User: The target is the transcriptional regulator MraZ from a Calditrichota bacterium: MARYNFTGEYSCTLDSKRRFNLPSAIRKLIGPEAESTLVFAPGIEENNIYVYPLDEWNKLVARLSKVPMNNHRAQRFIRRFVGGAYQVAIDSQGRLMPPKNLYDKMGIKNEMIILGTINKLEVWDPRTYQAYLDEDKLSLAELVEEINFTDQNHDAAG
The starting design is an 80-residue minibinder: SRFEEVLARFREAVEPYVKDNPPLEGFMLINLDPDVTLEQLLRFVLRLGVEDPEERRRITRLAAELAEAGPEELEEEARQ

The two are predicted to dock like this:
Amino acid sequence: MARYNFTGEYSCTLDSKRRFNLPSAIRKLIGPEAESTLVFAPGIEENNIYVYPLDEWNKLVARLSKVPMNNHRAQRFIRRFVGGAYQVAIDSQGRLMPPKNLYDKMGIKNEMIILGTINKLEVWDPRTYQAYLDEDKLSLAELVEEINFTDQNHDAAG
Amino acid sequence: SRFEEVLARFREAVEPYVKDNPPLEGFMLINLDPDVTLEQLLRFVLRLGVEDPEERRRITRLAAELAEAGPEELEEEARQ
């Protein structure tokens, strides 16, 4: 059973009909189980968009369907995430017409950055992405250093 | 499995910080599967806002363990 292995960072631009070409490296990884369909959903922090091949989306929805109905906060998230998602067909030329409403909400205009993040893609406005990278840089380095200190110690209670 | 055991400990450790925070709850629902990456987990830990350095280190260690356990789980599934 193969898993998707989306990697890399790509710059894409919408044409006059609001379509973009899916990078060939990404398109080649999308198998027939995805039925030539990508699902665009609001990113968790609402500053980007998550994009799943349909087969991966269906696995995620199946998992979400098991969340107890009395978990009201999780159900509210699910309603927003799934209810805000759009299924988009990849045409015979490898082009997509992404959801305008979702792009507008995330501040994405004609230019976008597409990131491979293994089982999904992320779509970002280029300026939002750069700001995100700049803001987190020192904090991530601090956490990586904390891992290194932890790796030198046993897991015994300290 | 090891992944599930580490995941249970991670969920328990982060629960006080994700409570009443829908984006963080969403992360727990969407991204905690064997495909989760260390970078995703570290960015999540940053968003938790843990102020106590010892607690932050404990959660960060669990995140690293979780990221290590995921490939083992995926490889076992692939051998089917």
Where does it sit?

Reply: Binder helix 2 lies on a hydrophobic patch around target I44, L64, F77 and F81, beside R63. Binder helices 3 and 4 meet target L140, L143 and I147. All structures and outcomes here are computed, and none is measured.

User: Binder L29 packs against target A74 and F77 and makes a backbone hydrogen bond with R63. How would L29->E fare against the start?

Reply: It is predicted to do worse, so the start remains the incumbent, our best design so far. No reliable pose emerges, probably because a carboxylate is costly to bury against nonpolar residues.

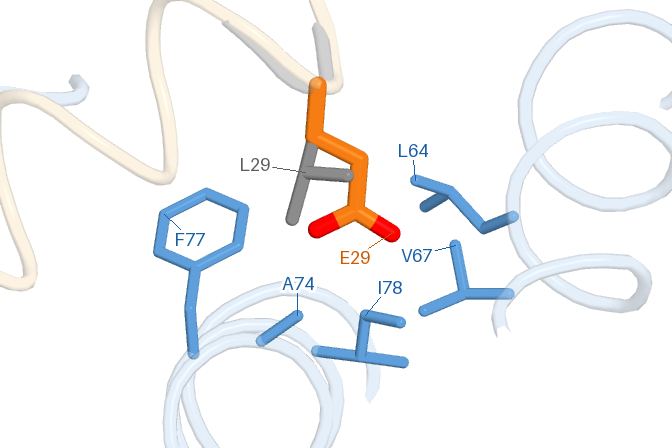
L29->E laid onto the starting pose near target L64, A74 and F77, with the old side chain gray, the new one orange and target residues blue. In every panel, a dashed line is a polar contact in that particular model; the text goes by what most predictions agree on, which may be fewer bonds.

User: Binder D35 sits near the like-charged target E56. Would you expect D35->H to loosen the hold?

Reply: No, it is predicted to tighten it, and the edit is kept. H35 only grazes target A2 and I118, so the gain plausibly comes from relieving repulsion.

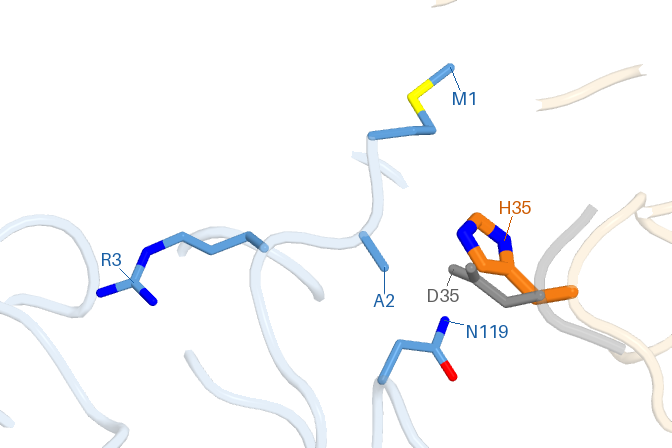
D35->H beside target A2 and N119.

User: Binder P23 grazes target I44, E25 lies against R73, G26 brushes I44 and F77, and T60 rests on I147. Would P23->K/E25->Q/G26->A/T60->V hurt?

Reply: No, it is expected to help, and all four carry forward. K23 hydrogen-bonds to the backbone of target E45, Q25 eases away from R73, A26 packs on I44 and F77, and V60 stays on I147. Alanine and valine may suit these nonpolar surfaces better, but no edit can be credited alone.

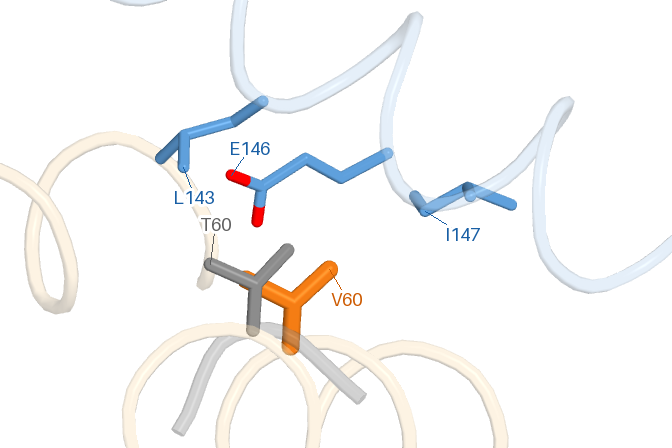
T60->V beside target L143 and I147.

User: Binder Q40 lightly touches target K120 and E122. Is Q40->R worth synthesizing for tighter predicted binding?

Reply: Probably not; predicted binding is about unchanged, so Q40 stays. R40 gains a salt bridge with target E122 and a hydrogen bond with Y132. Binder R43 loses its bridge to target D136, however, and A26 its packing on I44, so the changes may cancel.

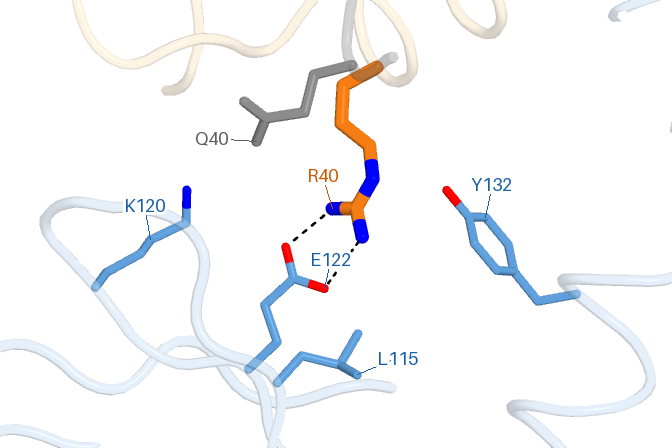
Q40->R among target K120, E122 and Y132.

User: Binder R56 packs on target L143 and pairs with E146, while binder E77 skims target M1. With R56->F/E77->D, do we lose affinity?

Reply: Yes, predicted affinity falls sharply, and the incumbent stands. F56 still meets L143 but cannot form the salt bridge, and D77 has no steady contact. The lost charge pair is a plausible cause, though this step doesn't isolate it.

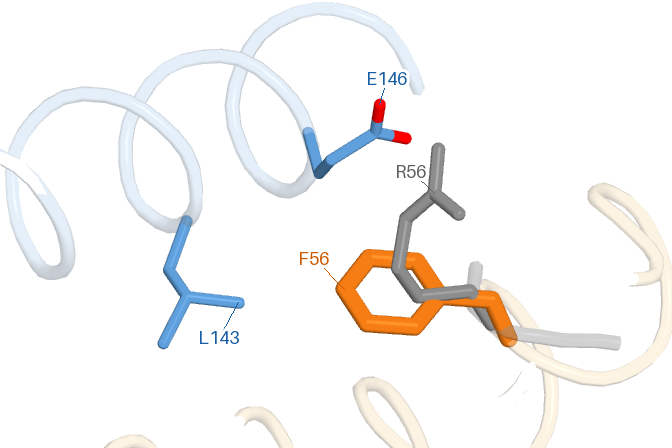
R56->F beside target L143 and E146.

User: Binder D33 forms a salt bridge with target R63. Would D33->E help or hurt?

Reply: Help, by prediction, giving a new incumbent. E33 packs against R63, without the salt bridge. Its extra methylene may fit the arginine's long stem better, though the contacts don't fully explain the gain.

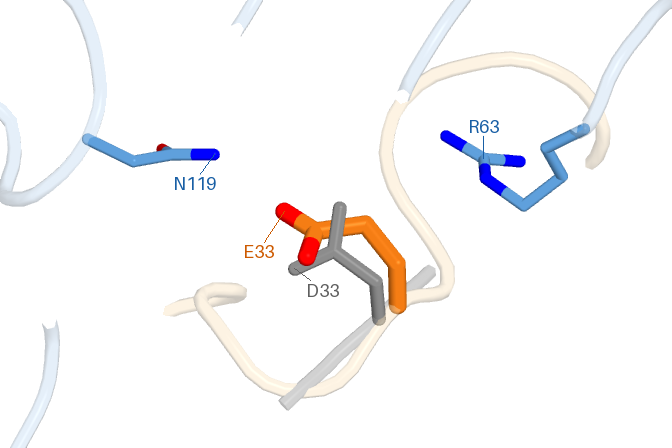
D33->E near target R63 and N119.

User: Binder I30 nestles among target I44, Y50, L64, F77 and F81, with a backbone hydrogen bond to R63. A26 rests on I44 and F77, K23 brushes I44 and E46, and L74 brushes M1. How would K23->V/A26->V/I30->A/L74->F compare with the incumbent?

Reply: Far worse in the prediction, so it is dropped. The model finds no dependable pose. Alanine may leave a cavity at binder position 30 while valine crowds 26, but these effects can't be separated.

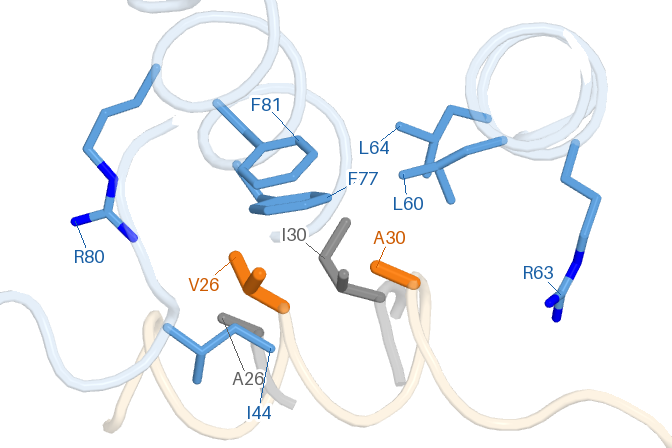
I30->A and A26->V among target I44, L64, F77 and F81.

User: With binder A26 against target I44 and F77, would A26->F loosen the hold?

Reply: Yes, greatly in the prediction, so alanine stays. F26 additionally reaches target I78 and F81, but binder L29 and I30 both lose F77. The ring seems to win its contacts by displacing its neighbours.

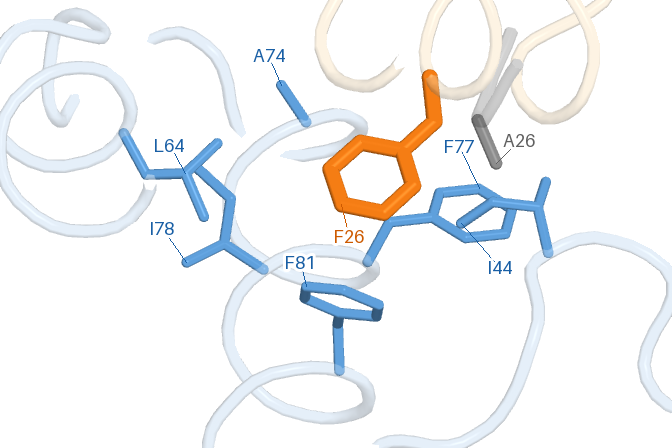
A26->F among target I44, F77, I78 and F81.

User: Binder I30 occupies the hydrophobic patch, while K19 grazes target R73, Q40 grazes K120 and E122, and E75 grazes M1. Would K19->Y/I30->K/Q40->L/E75->A hurt?

Reply: Yes, it's predicted to hurt badly and is discarded. No convincing pose appears. Burying lysine's charge beside target F77 and F81 is the likeliest problem, although the other edits may contribute.

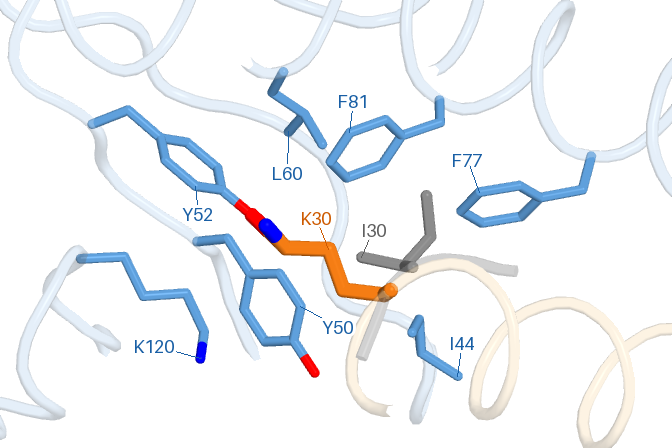
I30->K near target I44, Y50, F77 and F81.

User: Binder A26 meets target I44 and F77, L46 meets D136 and S139, R57 lies on E146, and E75 skims M1. Is A26->I/L46->A/R57->K/E75->Q worth making?

Reply: No, it is expected to bind far worse, so we keep the incumbent. The pose is uncertain. Isoleucine could crowd binder position 26, and alanine could strip packing from 46; neither is tested alone.

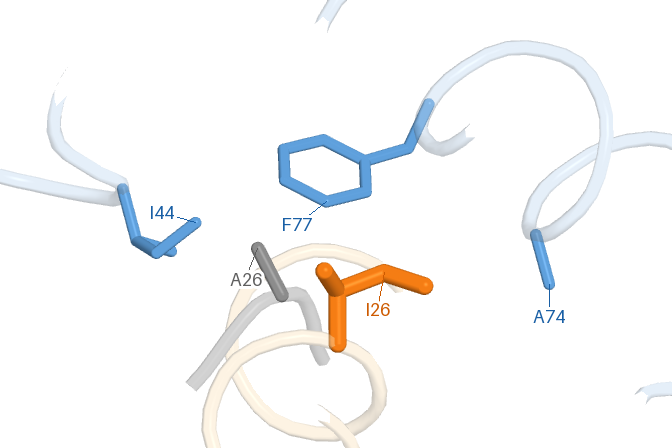
A26->I beside target I44, A74 and F77.

User: Binder L29 lies on target A74 and F77. H35 now packs on I118 and N119, hydrogen-bonding to the latter. L42 contacts L143 and I147, and R56 contacts L143 and E146. Does L29->Y/H35->F/L42->I/R56->K cost affinity?

Reply: Yes, a large loss is predicted, and none is kept. The pose shifts. Y29 retains its packing partners, but F35 lacks the hydrogen bond, I42 only skims its partners, and K56 keeps the salt bridge while leaving L143. Several weakened contacts may add up.

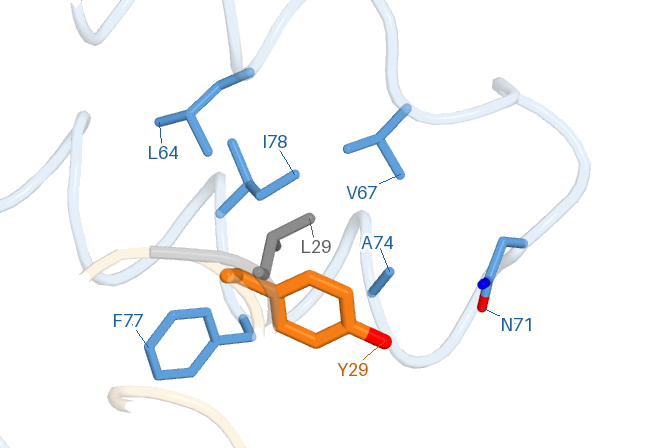
L29->Y near target V67, A74 and F77.

User: Given binder H35's packing on target I118 and hydrogen bond to N119, would H35->L alone help or hurt?

Reply: Hurt, and substantially, in the model; histidine stays. L35 packs on target A2 and N119 but gives up I118 and the hydrogen bond. Histidine therefore seems to offer a polar fit beyond simply removing aspartate's charge.

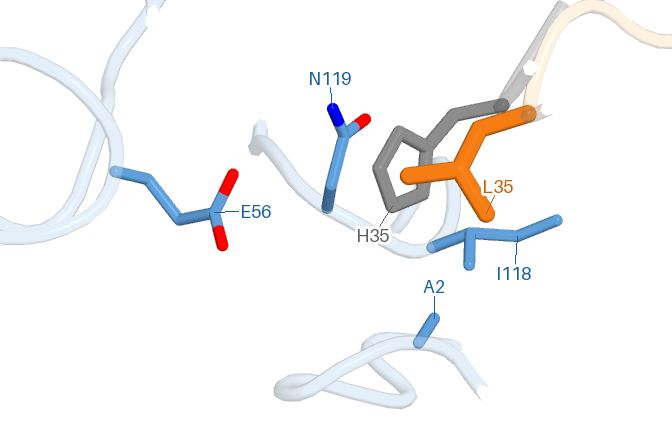
H35->L near target A2, I118 and N119.

User: Binder N31 hydrogen-bonds to target Y50. How would N31->Y fare?

Reply: It is predicted to fare much worse, so N31 remains. Y31 packs on target I44, Y50 and K120 and hydrogen-bonds to Y50 and E122, while binder I30 trades Y50 for L60. The ring may disturb I30's seating, but the contacts alone don't explain so large a drop.

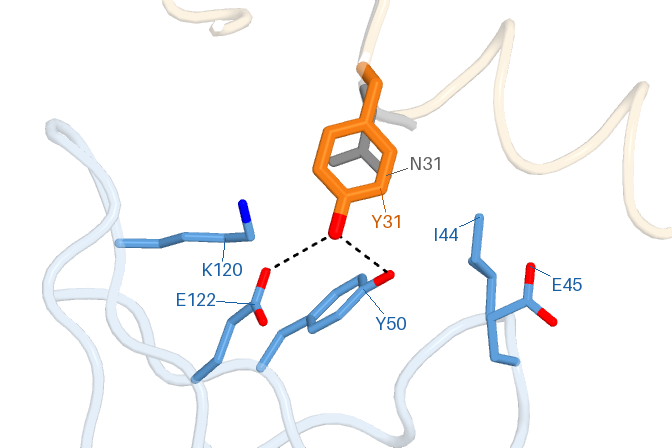
N31->Y among target Y50, K120 and E122.

User: Binder F27 brushes target I44, L29 rests on A74 and F77, L46 on D136 and S139, and L74 brushes M1. Would F27->Y/L29->Q/L46->Y/L74->I loosen the hold?

Reply: Yes, a much looser hold is expected, and the incumbent stands. Y27 makes only glancing contacts, Q29 moves to target I78, Y46 keeps just S139, and I74 meets A2. Binder positions 26, 29 and 30 all lose target F77, suggesting that the edits together unseat helix 2.

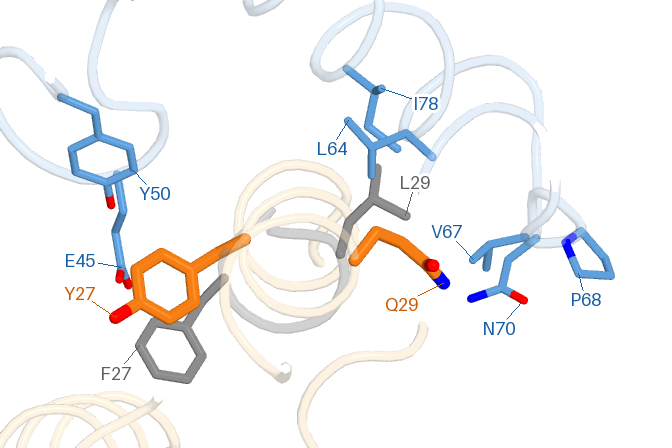
L29->Q and F27->Y near target E45, Y50, L64 and I78.

User: Binder L29 packs on target A74 and F77, while R43 packs on Y132 and L140 and pairs with D136. Would L29->F/R43->Y hurt?

Reply: Yes, severely by prediction, so both are dropped. No trustworthy pose forms. Phenylalanine may be too bulky at 29, and tyrosine cannot replace arginine's charge; either could be responsible.

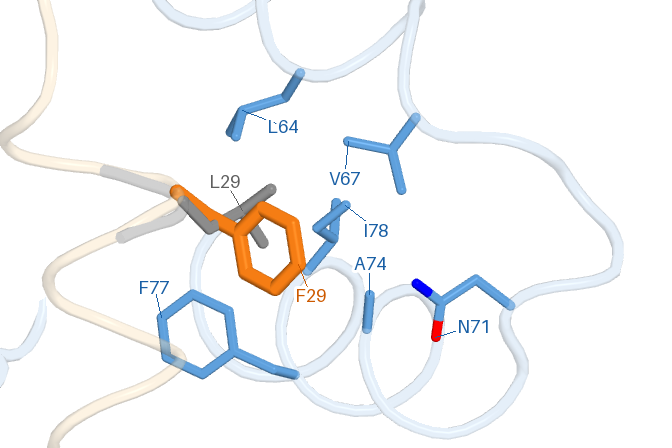
L29->F near target L64, A74 and F77.

User: Neither binder V36 nor R61 steadily contacts the target in the incumbent. Is V36->I/R61->L worth synthesizing?

Reply: Yes, it is predicted to bind better and becomes the incumbent. L61 packs on target T150, while I36 still has no steady contact. Elsewhere, binder R47 gains a salt bridge with target E135. Leucine plausibly extends the nonpolar face of helix 4, though I36 could help indirectly.

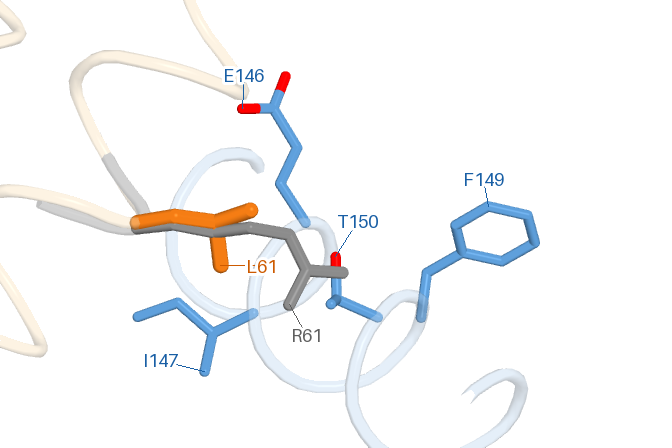
R61->L near target I147 and T150.

User: Binder I30 packs on target Y50, L64, F77 and F81, with its backbone bonded to R63. With I30->S, do we lose affinity?

Reply: Yes, predicted affinity falls steeply, and isoleucine stays. No credible pose remains. Small, polar serine presumably leaves the patch unfilled, consistent with the variants containing alanine or lysine here.

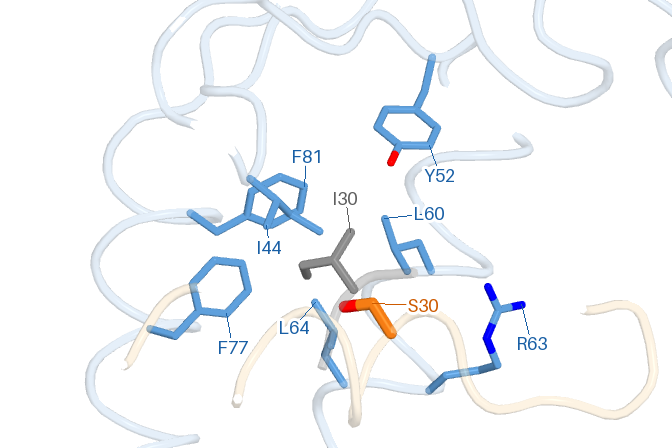
I30->S among target L64, F77 and F81.

User: Which design comes out best overall?

Reply: The one carrying P23->K/E25->Q/G26->A/D33->E/D35->H/V36->I/T60->V/R61->L, which has a confidently modelled interface and is predicted to bind far better than the start: SRFEEVLARFREAVEPYVKDNPKLQAFMLINLEPHITLEQLLRFVLRLGVEDPEERRRIVLLAAELAEAGPEELEEEARQ

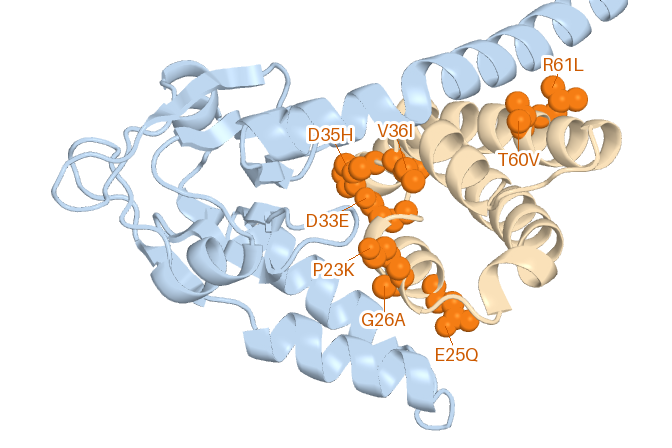
The final complex, with the target pale blue, the binder pale orange and side chains that differ from the start as orange spheres.

User: So what does this target want from a binder?

Reply: The predictions favor a closely fitted hydrophobic face on binder helix 2 against target F77 and its neighbours: small alanine at 26, leucine at 29 and isoleucine at 30. Beside it, they favor compact polar N31 at target Y50, E33 along R63, and H35 hydrogen-bonding to N119.

On binder helices 3 and 4, the favored design sets aliphatic L42, L46, V60 and L61 along the target stretch from L140 to T150. Binder R43, R47 and R56 pair with target E135, D136 and E146. Evidence for this face is less direct, since it comes from contacts and combined edits.

The predictions argue against charged or small polar residues at binder 29 or 30, large rings at 26 or 31, and aspartate or leucine at 35. Extra contacts appear to be worth little when they disturb the packing already there.